Mutating a nanobody against a Chloroflexota cupin

The starting design was a nanobody modeled against a cupin type-2 domain-containing protein from Chloroflexota. All structures here were computed, so every effect on binding is a prediction, not a measurement.

Target sequence: MVHCTLSPGSISQAVRHKSVEELWFIIQGSGQFWRKNANDSTIVKIAKGTSLNIPKNVDFQFRNDGNIELVAIIVTIPPWPGNNEAITSKGPWEVRNLQ

Starting nanobody: EVQLVESGGGLVQPGGSLRLSCTTSTSDSTFSDLGWYRQAPGKQRELVASIMNVVFKMYADSMKGRFTISRDNARNTVFLEMNNLTTEDTAVYYCNAGSYSSEDDDDDYWGQGTQVTVSS

A model of the two together, with the target as the first chain:
């Protein structure tokens, strides 16, 4: 189980995970979350109390639309294996790295 | 050849602090992902903290609030500030670097590790 933070105004790199599933629970902040499987693509608003899942090989991207850190508790199944798990994918937003 | 060099480990008393650093062997290498992992004797290697594109950070739940990861992109260096250390934090700490891939062809680099020992 991990605590994850995304800086205000930032947009994550779109990726898929090759071996893990994830369960997300948003505990702070607000933004948008994109997921895409084979033929379906969805964007949902996220805020404190939002929960969602990301199966392995599902493309996802998320963004912090607020002025505070977007904070999530994430459970990876199986446990996070290391930095070579994420494969770059193409999402609806350009990456934005704001600190 | 890319090499990661950890430093900053050592012996510290419980409640103490250390700052680990990890630098790549070349300033021209850019890694999207930098992280710290640790392995205690008789245990499997575990995530401590990871930072992705300077804006996305992950912390193992047990380290949240005590440890802080940061990076200096200009120097290709990642840091781990460790506070309120306990004997349970005694381990070899490894730096890990990687880049996102559009395919299964990933770069995944590990340092040789730096020993952290917390004892009275």
């Amino acid at each position: 189980m991990v605590h994850c933070t995304l800086s205000p105004g930032s947009i994550s790199q779109a990726v898929r995970h090759k071996s893990v599933e994830e369960l997300w629970f948003i505990i702070q902040g607000s933004g948008q979350f994109w997921r895409k499987n084979a033929n379906d693509s969805t964007i949902v608003k996220i805020a404190k109390g939002t929960s969602l899942n990301i199966p392995k090989n599902v493309d996802f991207q998320f963004r912090n639309d607020g002025n505070i850190e977007l904070v999530a508790i994430i459970v990876t199944i199986p446990p996070w294996p290391g930095n070579n798990e994420a494969i770059t994918s193409k999402g609806p937003w350009e990456v934005r790295n704001l600190q | 050849e890319v090499q990661l060099v950890e430093s900053g480990g050592g012996l510290v008393q419980p409640g103490g602090s250390l700052r680990l650093s990890c630098t790549t062997s070349t300033s021209d290498s850019t890694f999207s992902d930098l992280g710290w992992y640790r392995q205690a004797p008789g245990k499997q290697r575990e995530l401590v903290a990871s930072i992705m594109n300077v804006v996305f950070k992950m912390y193992a739940d047990s380290m949240k609030g005590r440890f802080t990861i940061s990076r200096d992109n200009a120097r290709n260096t990642v840091f781990l500030e460790m506070n309120n250390l306990t004997t349970e934090d005694t381990a070899v700490y490894y730096c890990n670097a990687g880049s996102y891939s559009s395919e299964d062809d990933d770069d995944d680099y590990w340092g040789q590790g730096t020993q952290v020992t917390v004892s009275s």

Numbering runs sequentially along each chain, not by an antibody scheme. Mutated residues always belong to the binder, and the residues they contact belong to the target.

The binder's CDR2 region lay along the target's N-terminal strand, pairing backbones with His3, Thr5 and Ser7. Binder residues Asp33, Ser50 and Asn96 gathered around Asn83, in a short target helix, while CDR3 reached on to Ala86 and Thr88.

The first variant had glutamate in place of Phe56, which packed on Cys4, Thr5, Leu6 and Phe62, and phenylalanine in place of Asp106, which grazed Lys18 and Asn84. The pair was predicted to be neutral and was not kept. The pose shifted, with Glu56 against Cys4, Ser12 and Phe62, and Phe106 against Asn83 and Asn84. Gains and losses may have canceled.

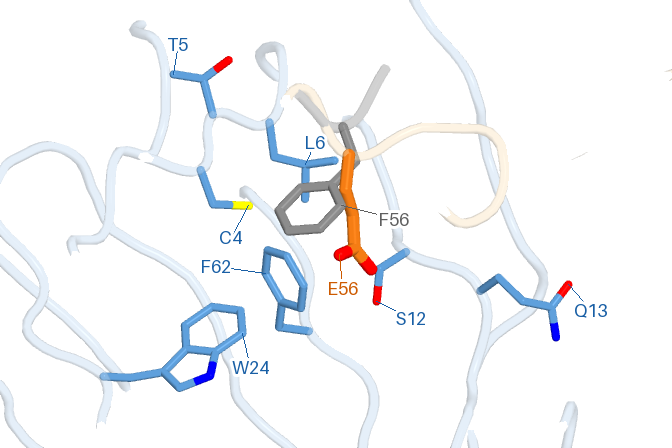
Glutamate in place of Phe56 near Cys4, Ser12 and Phe62, with the old side chain gray, the new one orange and target residues blue. The close-ups each come from a single predicted structure, whose polar contacts are dashed; the text follows the consensus of the predictions, so the two can differ.

Next came alanine in place of Asn53, which brushed Gln13 and Asn97; methionine in place of Val54, which rested on Gln99; and arginine in place of Asn96, hydrogen-bonded to Asn83. This variant underperformed the starting design in silico. Arg96 bonded to the Gly82 backbone instead, perhaps being too long to engage Asn83.

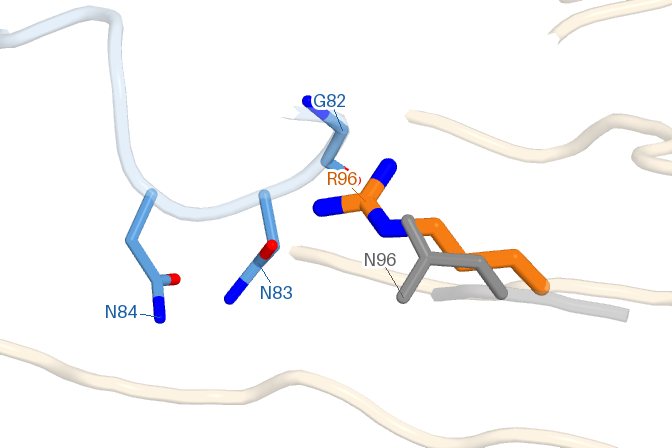
Arginine in place of Asn96, with Gly82, Asn83 and Asn84.

The third variant had alanine in place of Asp33, packed on Asn83; aspartate in place of Val54, packed on Gln99; and leucine in place of Ser102, at the edge of Ile87. It was far superior by the score and became the running best, carrying all three mutations forward. Ala33 and Asp54 gained backbone hydrogen bonds with Asn83 and Gln99, respectively, while Leu102 stayed peripheral. Removing a charge beside Asn83 may have eased the fit, though no mutation was tested alone.

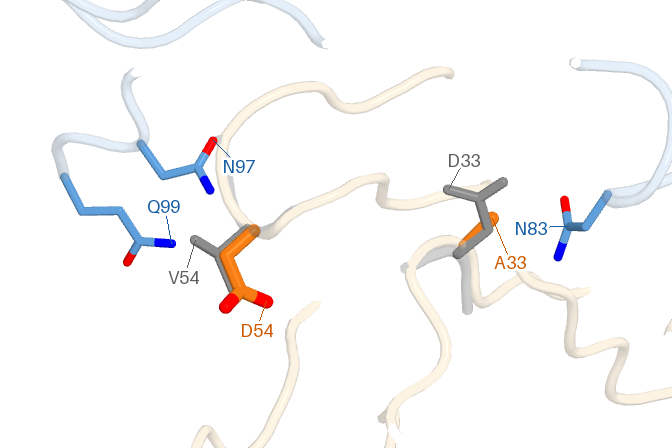
Alanine in place of Asp33 and aspartate in place of Val54, with Asn83, Asn97 and Gln99.

Leu34 and Gly98 both skirted Asn83, and Tyr59 paired backbones with His3. Lysine, asparagine and methionine in their respective places were predicted to destabilize the complex. Met59 kept the pairing and Asn98 packed on Asn83, but the binder's Ser101 lost its bond to Thr88. Added bulk at 98 may have displaced CDR3.

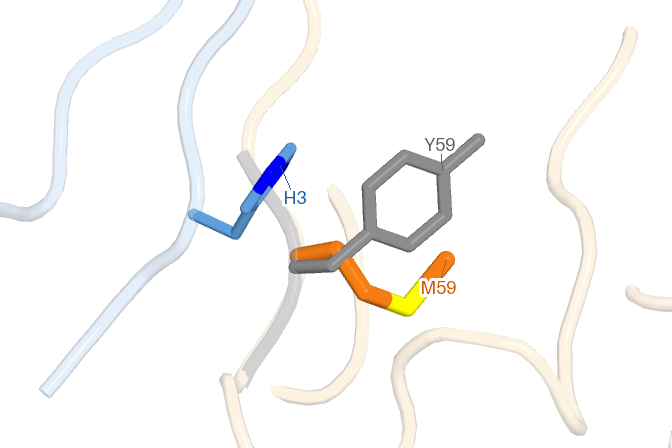
Methionine in place of Tyr59, beside His3.

Another variant put serine in place of Leu34, at the fringe of Asn83; glycine in place of Asp54, bonded to Gln99; and histidine in place of Asn96, closely bonded to Asn83. It was inferior to the running best by the score. Gly54 lost its bond, and His96 retained only part of the Asn83 network, suggesting that a compact amide fitted better.

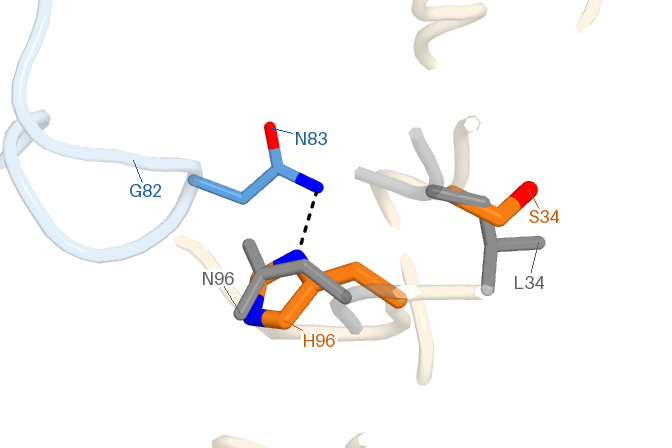
Histidine in place of Asn96 and serine in place of Leu34, with Gly82 and Asn83.

Tyrosine then went in place of Phe56, in the patch around Phe62; phenylalanine in place of Tyr59, paired with His3; and glutamine in place of Asp108, packed on Asn84. The prediction was deleterious. Although Gln108 gained a bond to the Asn83 backbone, Tyr56 lost Thr5 and Leu6, possibly because its hydroxyl needed extra room.

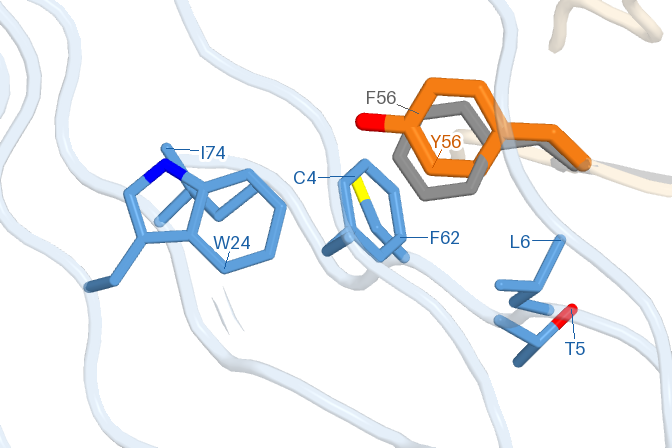
Tyrosine in place of Phe56, with Cys4, Thr5, Leu6 and Phe62.

The seventh variant had phenylalanine in place of Gly35, which grazed Asn83; isoleucine in place of Asp54, bonded to Gln99; and proline in place of Asp106, bonded to Asn84. It underperformed badly in silico and gave no reliable pose. Crowding at 35 was one possibility, but there were no contacts to check it against.

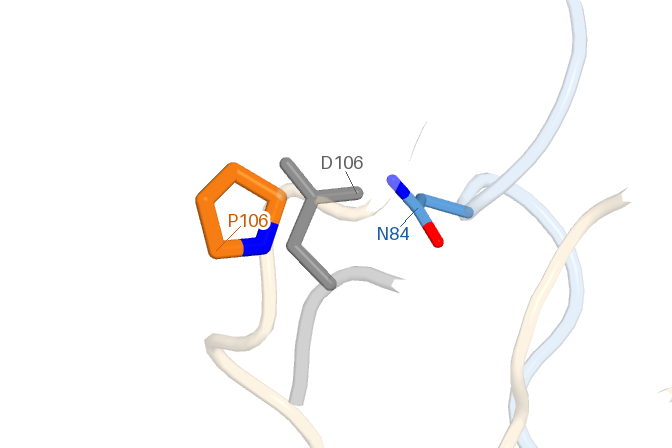
Proline in place of Asp106, with Asn84.

Met52 brushed Trp80, Val55 nestled among Leu6, Ser7, Ser10, Asn97 and Leu98, and Tyr100 lay on Gln13, Val15 and Ala86. With glutamate, isoleucine and phenylalanine in their respective places, the variant was predicted to be neutral, and the running best stood. Glu52 made no lasting contact, while Ile55 and Phe100 kept most of the old packing, as might be expected of similar side chains.

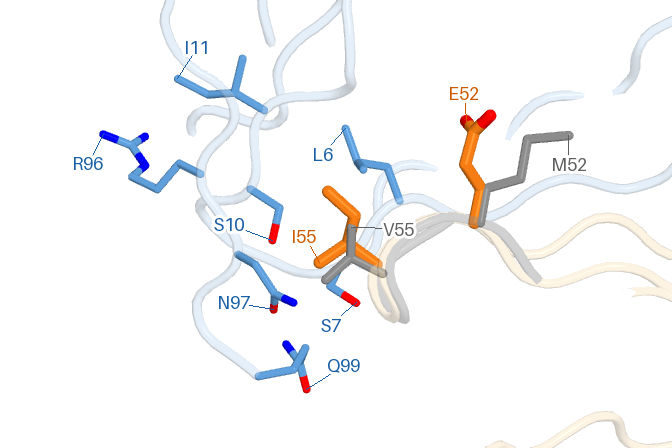
Isoleucine in place of Val55 and glutamate in place of Met52, with Leu6, Ser7, Ser10 and Asn97.

Leucine in place of Gly98, near Asn83, came with glutamine in place of Ser101, which paired backbones with Thr88. Together they were predicted to destabilize the complex. Leu98 packed on Asn83 and Asn84, but the Thr88 pairing passed to binder Glu103, and binder Tyr37 lost Trp80. Bulk at 98 again seemed to disturb the surrounding contacts.

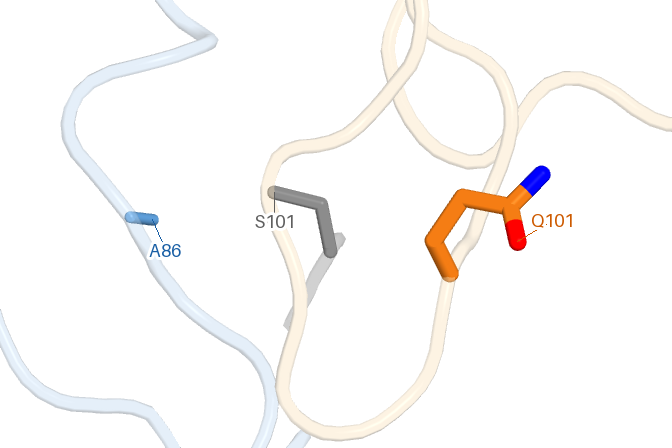
Glutamine in place of Ser101, with Ala86.

The tenth variant had threonine in place of Tyr59, paired with His3; isoleucine in place of Ser101, paired with Thr88; and histidine in place of Asp108, on Asn84. It was level with the running best by the score and was set aside. The old contacts survived, and Ile101 added packing on Asn84 and Ile87 and pairing with Ala86. Extra contacts did not guarantee a better prediction.

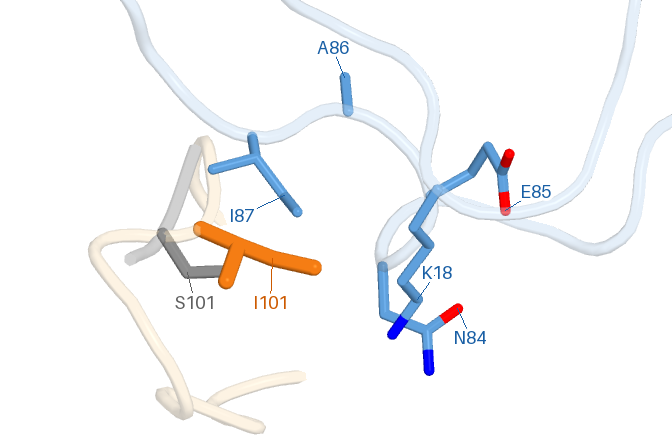
Isoleucine in place of Ser101, with Asn84, Ala86 and Ile87.

Leucine was then tried in place of Phe56, from the Phe62 patch, with serine in place of Asp106, bonded to Asn84. The predicted effect was neutral, so neither was kept. Leu56 still reached Cys4, Leu6 and Phe62, suggesting that a ring was unnecessary. Ser106 lost contact, while binder Asp105 formed a possibly compensating salt bridge with Lys18.

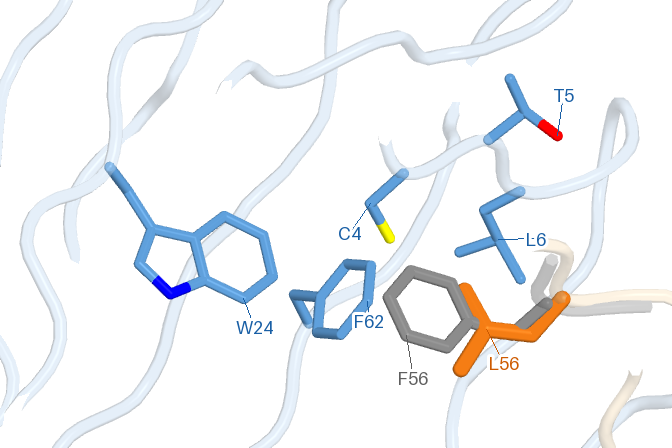
Leucine in place of Phe56, with Cys4, Leu6 and Phe62.

The next set was tyrosine in place of Gly35, near Asn83; lysine in place of Tyr100, on Gln13, Val15 and Ala86; and tyrosine in place of Glu103, which grazed Ile87. It proved far inferior by the score, with no dependable pose. A ring at 35 was again suspect, as was a charge against a partly nonpolar patch.

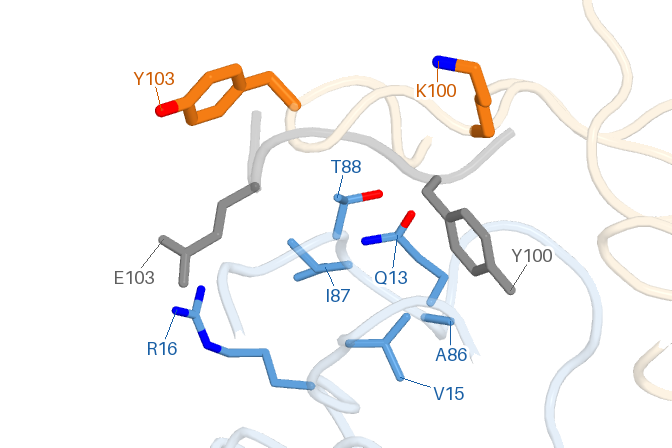
Lysine in place of Tyr100 and tyrosine in place of Glu103, with Gln13, Val15, Ala86 and Ile87.

Within CDR2, lysine went in place of Asn53, which brushed Gln13 and Asn97; isoleucine in place of Asp54, bonded to Gln99; and tryptophan in place of Tyr59, paired with His3. These were predicted to be strongly deleterious, and the pose was unresolved. Ile54 had now appeared twice with this result, but the cause remained uncertain.

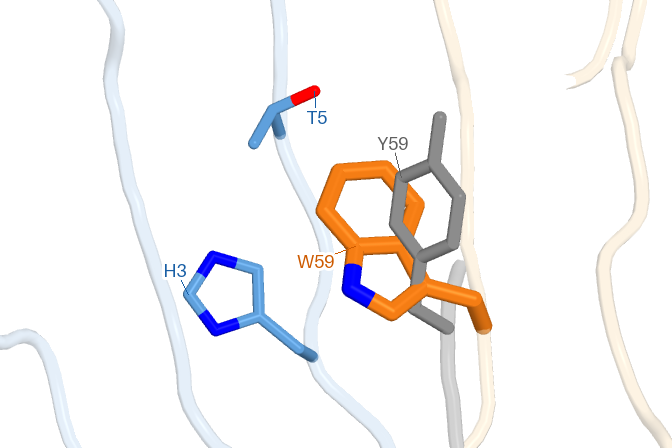
Tryptophan in place of Tyr59, with His3 and Thr5.

Within CDR3, alanine went in place of Gly98, near Asn83; glycine in place of Glu103, near Ile87; and proline in place of Asp106, bonded to Asn84. This variant outperformed the running best in silico and replaced it, with all three mutations retained. Ala98 packed on Asn83, Gly103 paired backbones with Thr88, and Pro106 lay on Asn84 and Ile87. Flexible glycine and rigid proline may have reshaped the loop to fit. Pro106 alone therefore seemed unlikely to explain the seventh variant's result.

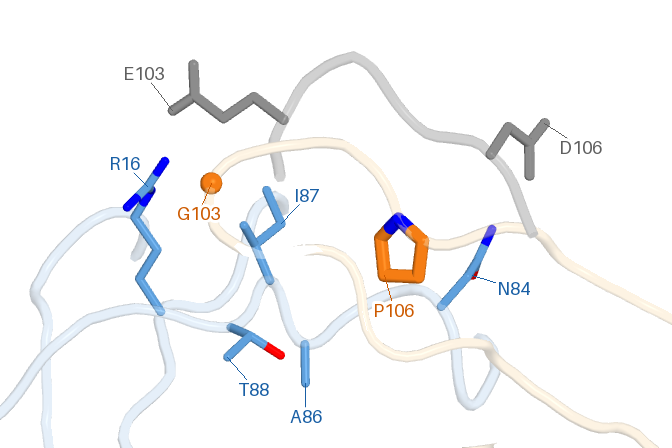
Proline in place of Asp106 and glycine in place of Glu103, with Asn84, Ile87 and Thr88, the old binder overlaid on the new pose.

On this background came threonine in place of Tyr59, paired with His3; leucine in place of Ala98, on Asn83; and glutamate in place of Asp104, which skirted Ile87. The variant underperformed in silico. Leu98 reached Asn84, but binder residues Tyr37 and Asn96 each lost part of their hold on Asn83. Since Thr59 had been tolerated earlier, crowding at 98 was the likelier cause.

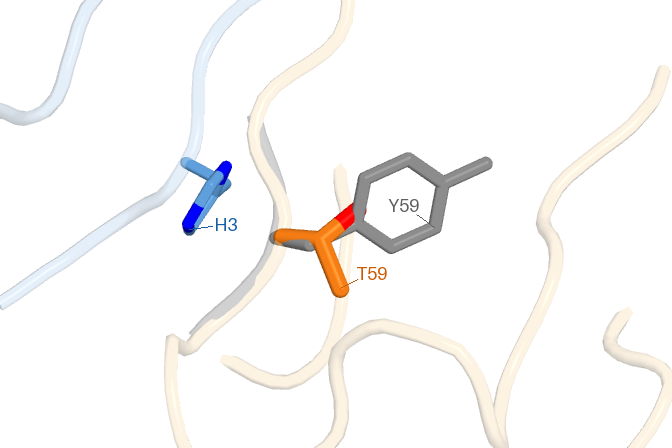
Threonine in place of Tyr59, beside His3.

Ala33 packed on Asn83, Val55 on Leu6, Ser10 and Asn97, and Pro106 on Asn84 and Ile87. Histidine, asparagine and arginine in their respective places were predicted to destabilize the complex severely. No trustworthy pose emerged, perhaps because nonpolar contacts in separate regions all turned polar at once.

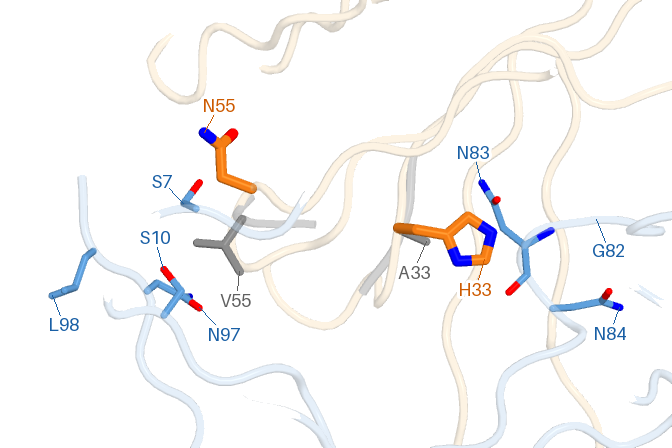
Asparagine in place of Val55 and histidine in place of Ala33, overlaid on the earlier design's pose, with Ser7, Ser10, Asn83 and Asn97.

Tryptophan in place of Ala33, on Asn83, was combined with glutamate in place of Lys57, which paired backbones with Thr5. The result was inferior by the score. Both contacts persisted, and binder Met52 moved from Trp80 to Gln13. The contacts did not clearly explain the decline.

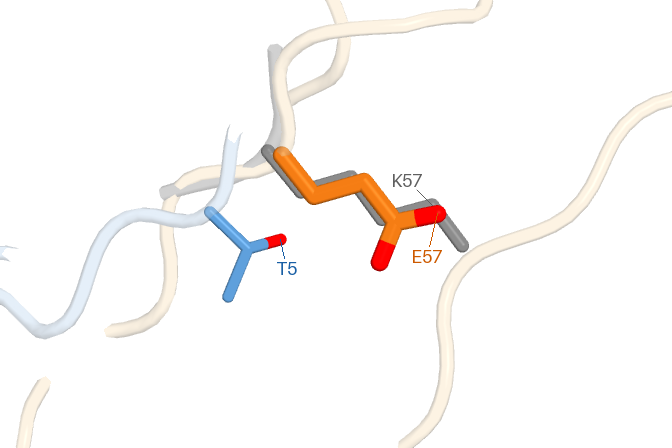
Glutamate in place of Lys57, beside Thr5.

Another variant had tyrosine in place of Gly35, near Asn83; aspartate in place of Tyr100, now resting on Thr88; and glutamate in place of Asp108, bonded to Asn84. It was predicted to be deleterious. Asp100 bonded to Thr88 and Glu108 to the Asn84 backbone, but binder residues Ala33, Tyr37 and Ser50 all lost interactions with Asn83. The ring at 35 may have disrupted that cluster.

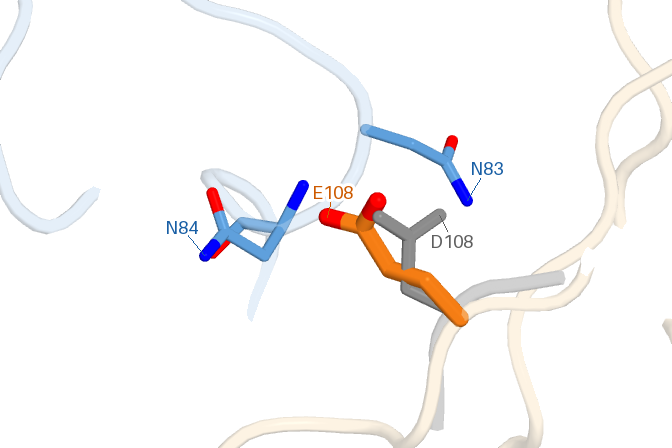
Glutamate in place of Asp108, with Asn83 and Asn84.

Leucine in place of Phe31, which had no stable target contact, came with valine in place of Phe56, packed on Cys4, Thr5, Leu6 and Phe62. The pair was predicted to be beneficial and became the running best. Val56 packed on Ser12 and Phe62, while binder Leu47 reached Val2 and binder Asp61 bonded to His3. A smaller, strand-favoring residue may have let CDR2 settle, though Leu31, still out of contact, could have helped indirectly.

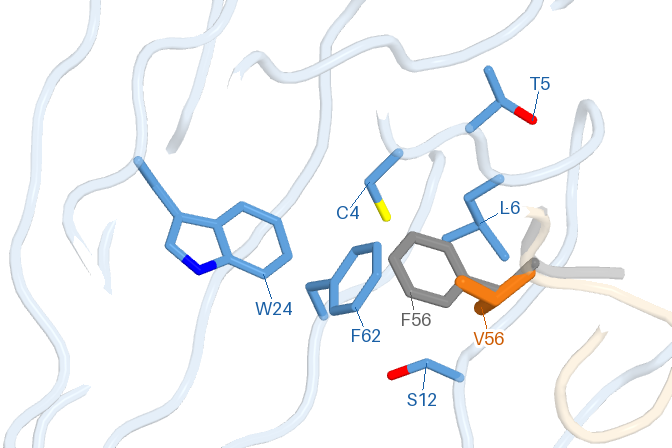
Valine in place of Phe56, with Cys4, Leu6, Ser12 and Phe62.

That variant was the overall best, far superior to the start by the score and with a confidently predicted interface. It carried the mutations Leu31, Ala33, Asp54, Val56, Ala98, Leu102, Gly103 and Pro106.

Final nanobody: EVQLVESGGGLVQPGGSLRLSCTTSTSDSTLSALGWYRQAPGKQRELVASIMNDVVKMYADSMKGRFTISRDNARNTVFLEMNNLTTEDTAVYYCNAASYSLGDDPDDYWGQGTQVTVSS

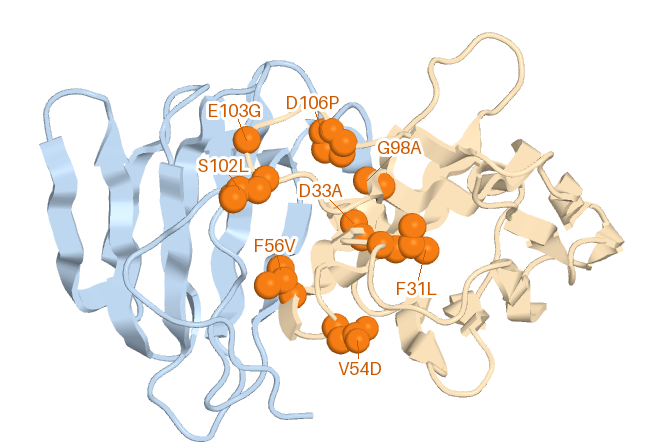
The whole final complex, with the target pale blue, the binder pale orange and side chains that differ from the start as orange spheres.

Along the target's N-terminal strand, the predictions favored backbone pairing from binder positions 57 and 59 to Thr5 and His3, with compact nonpolar residues at 55 and 56 against Leu6 and Phe62. Around the target's Asn83, they favored hydrogen bonds from binder Tyr37, Ser50 and Asn96, flanked by alanines at 33 and 98. In CDR3, they favored Gly103 pairing with Thr88, Pro106 resting on Asn84, and Asp105 forming a salt bridge with Lys18.

The predictions argued against rings at binder positions 33 and 35, anything larger than alanine at 98, replacing Asn96, and isoleucine at 54. Because the mutations came in groups, these preferences remain inferences, but the favored designs consistently kept small side chains and intact hydrogen bonds around the target's Asn83.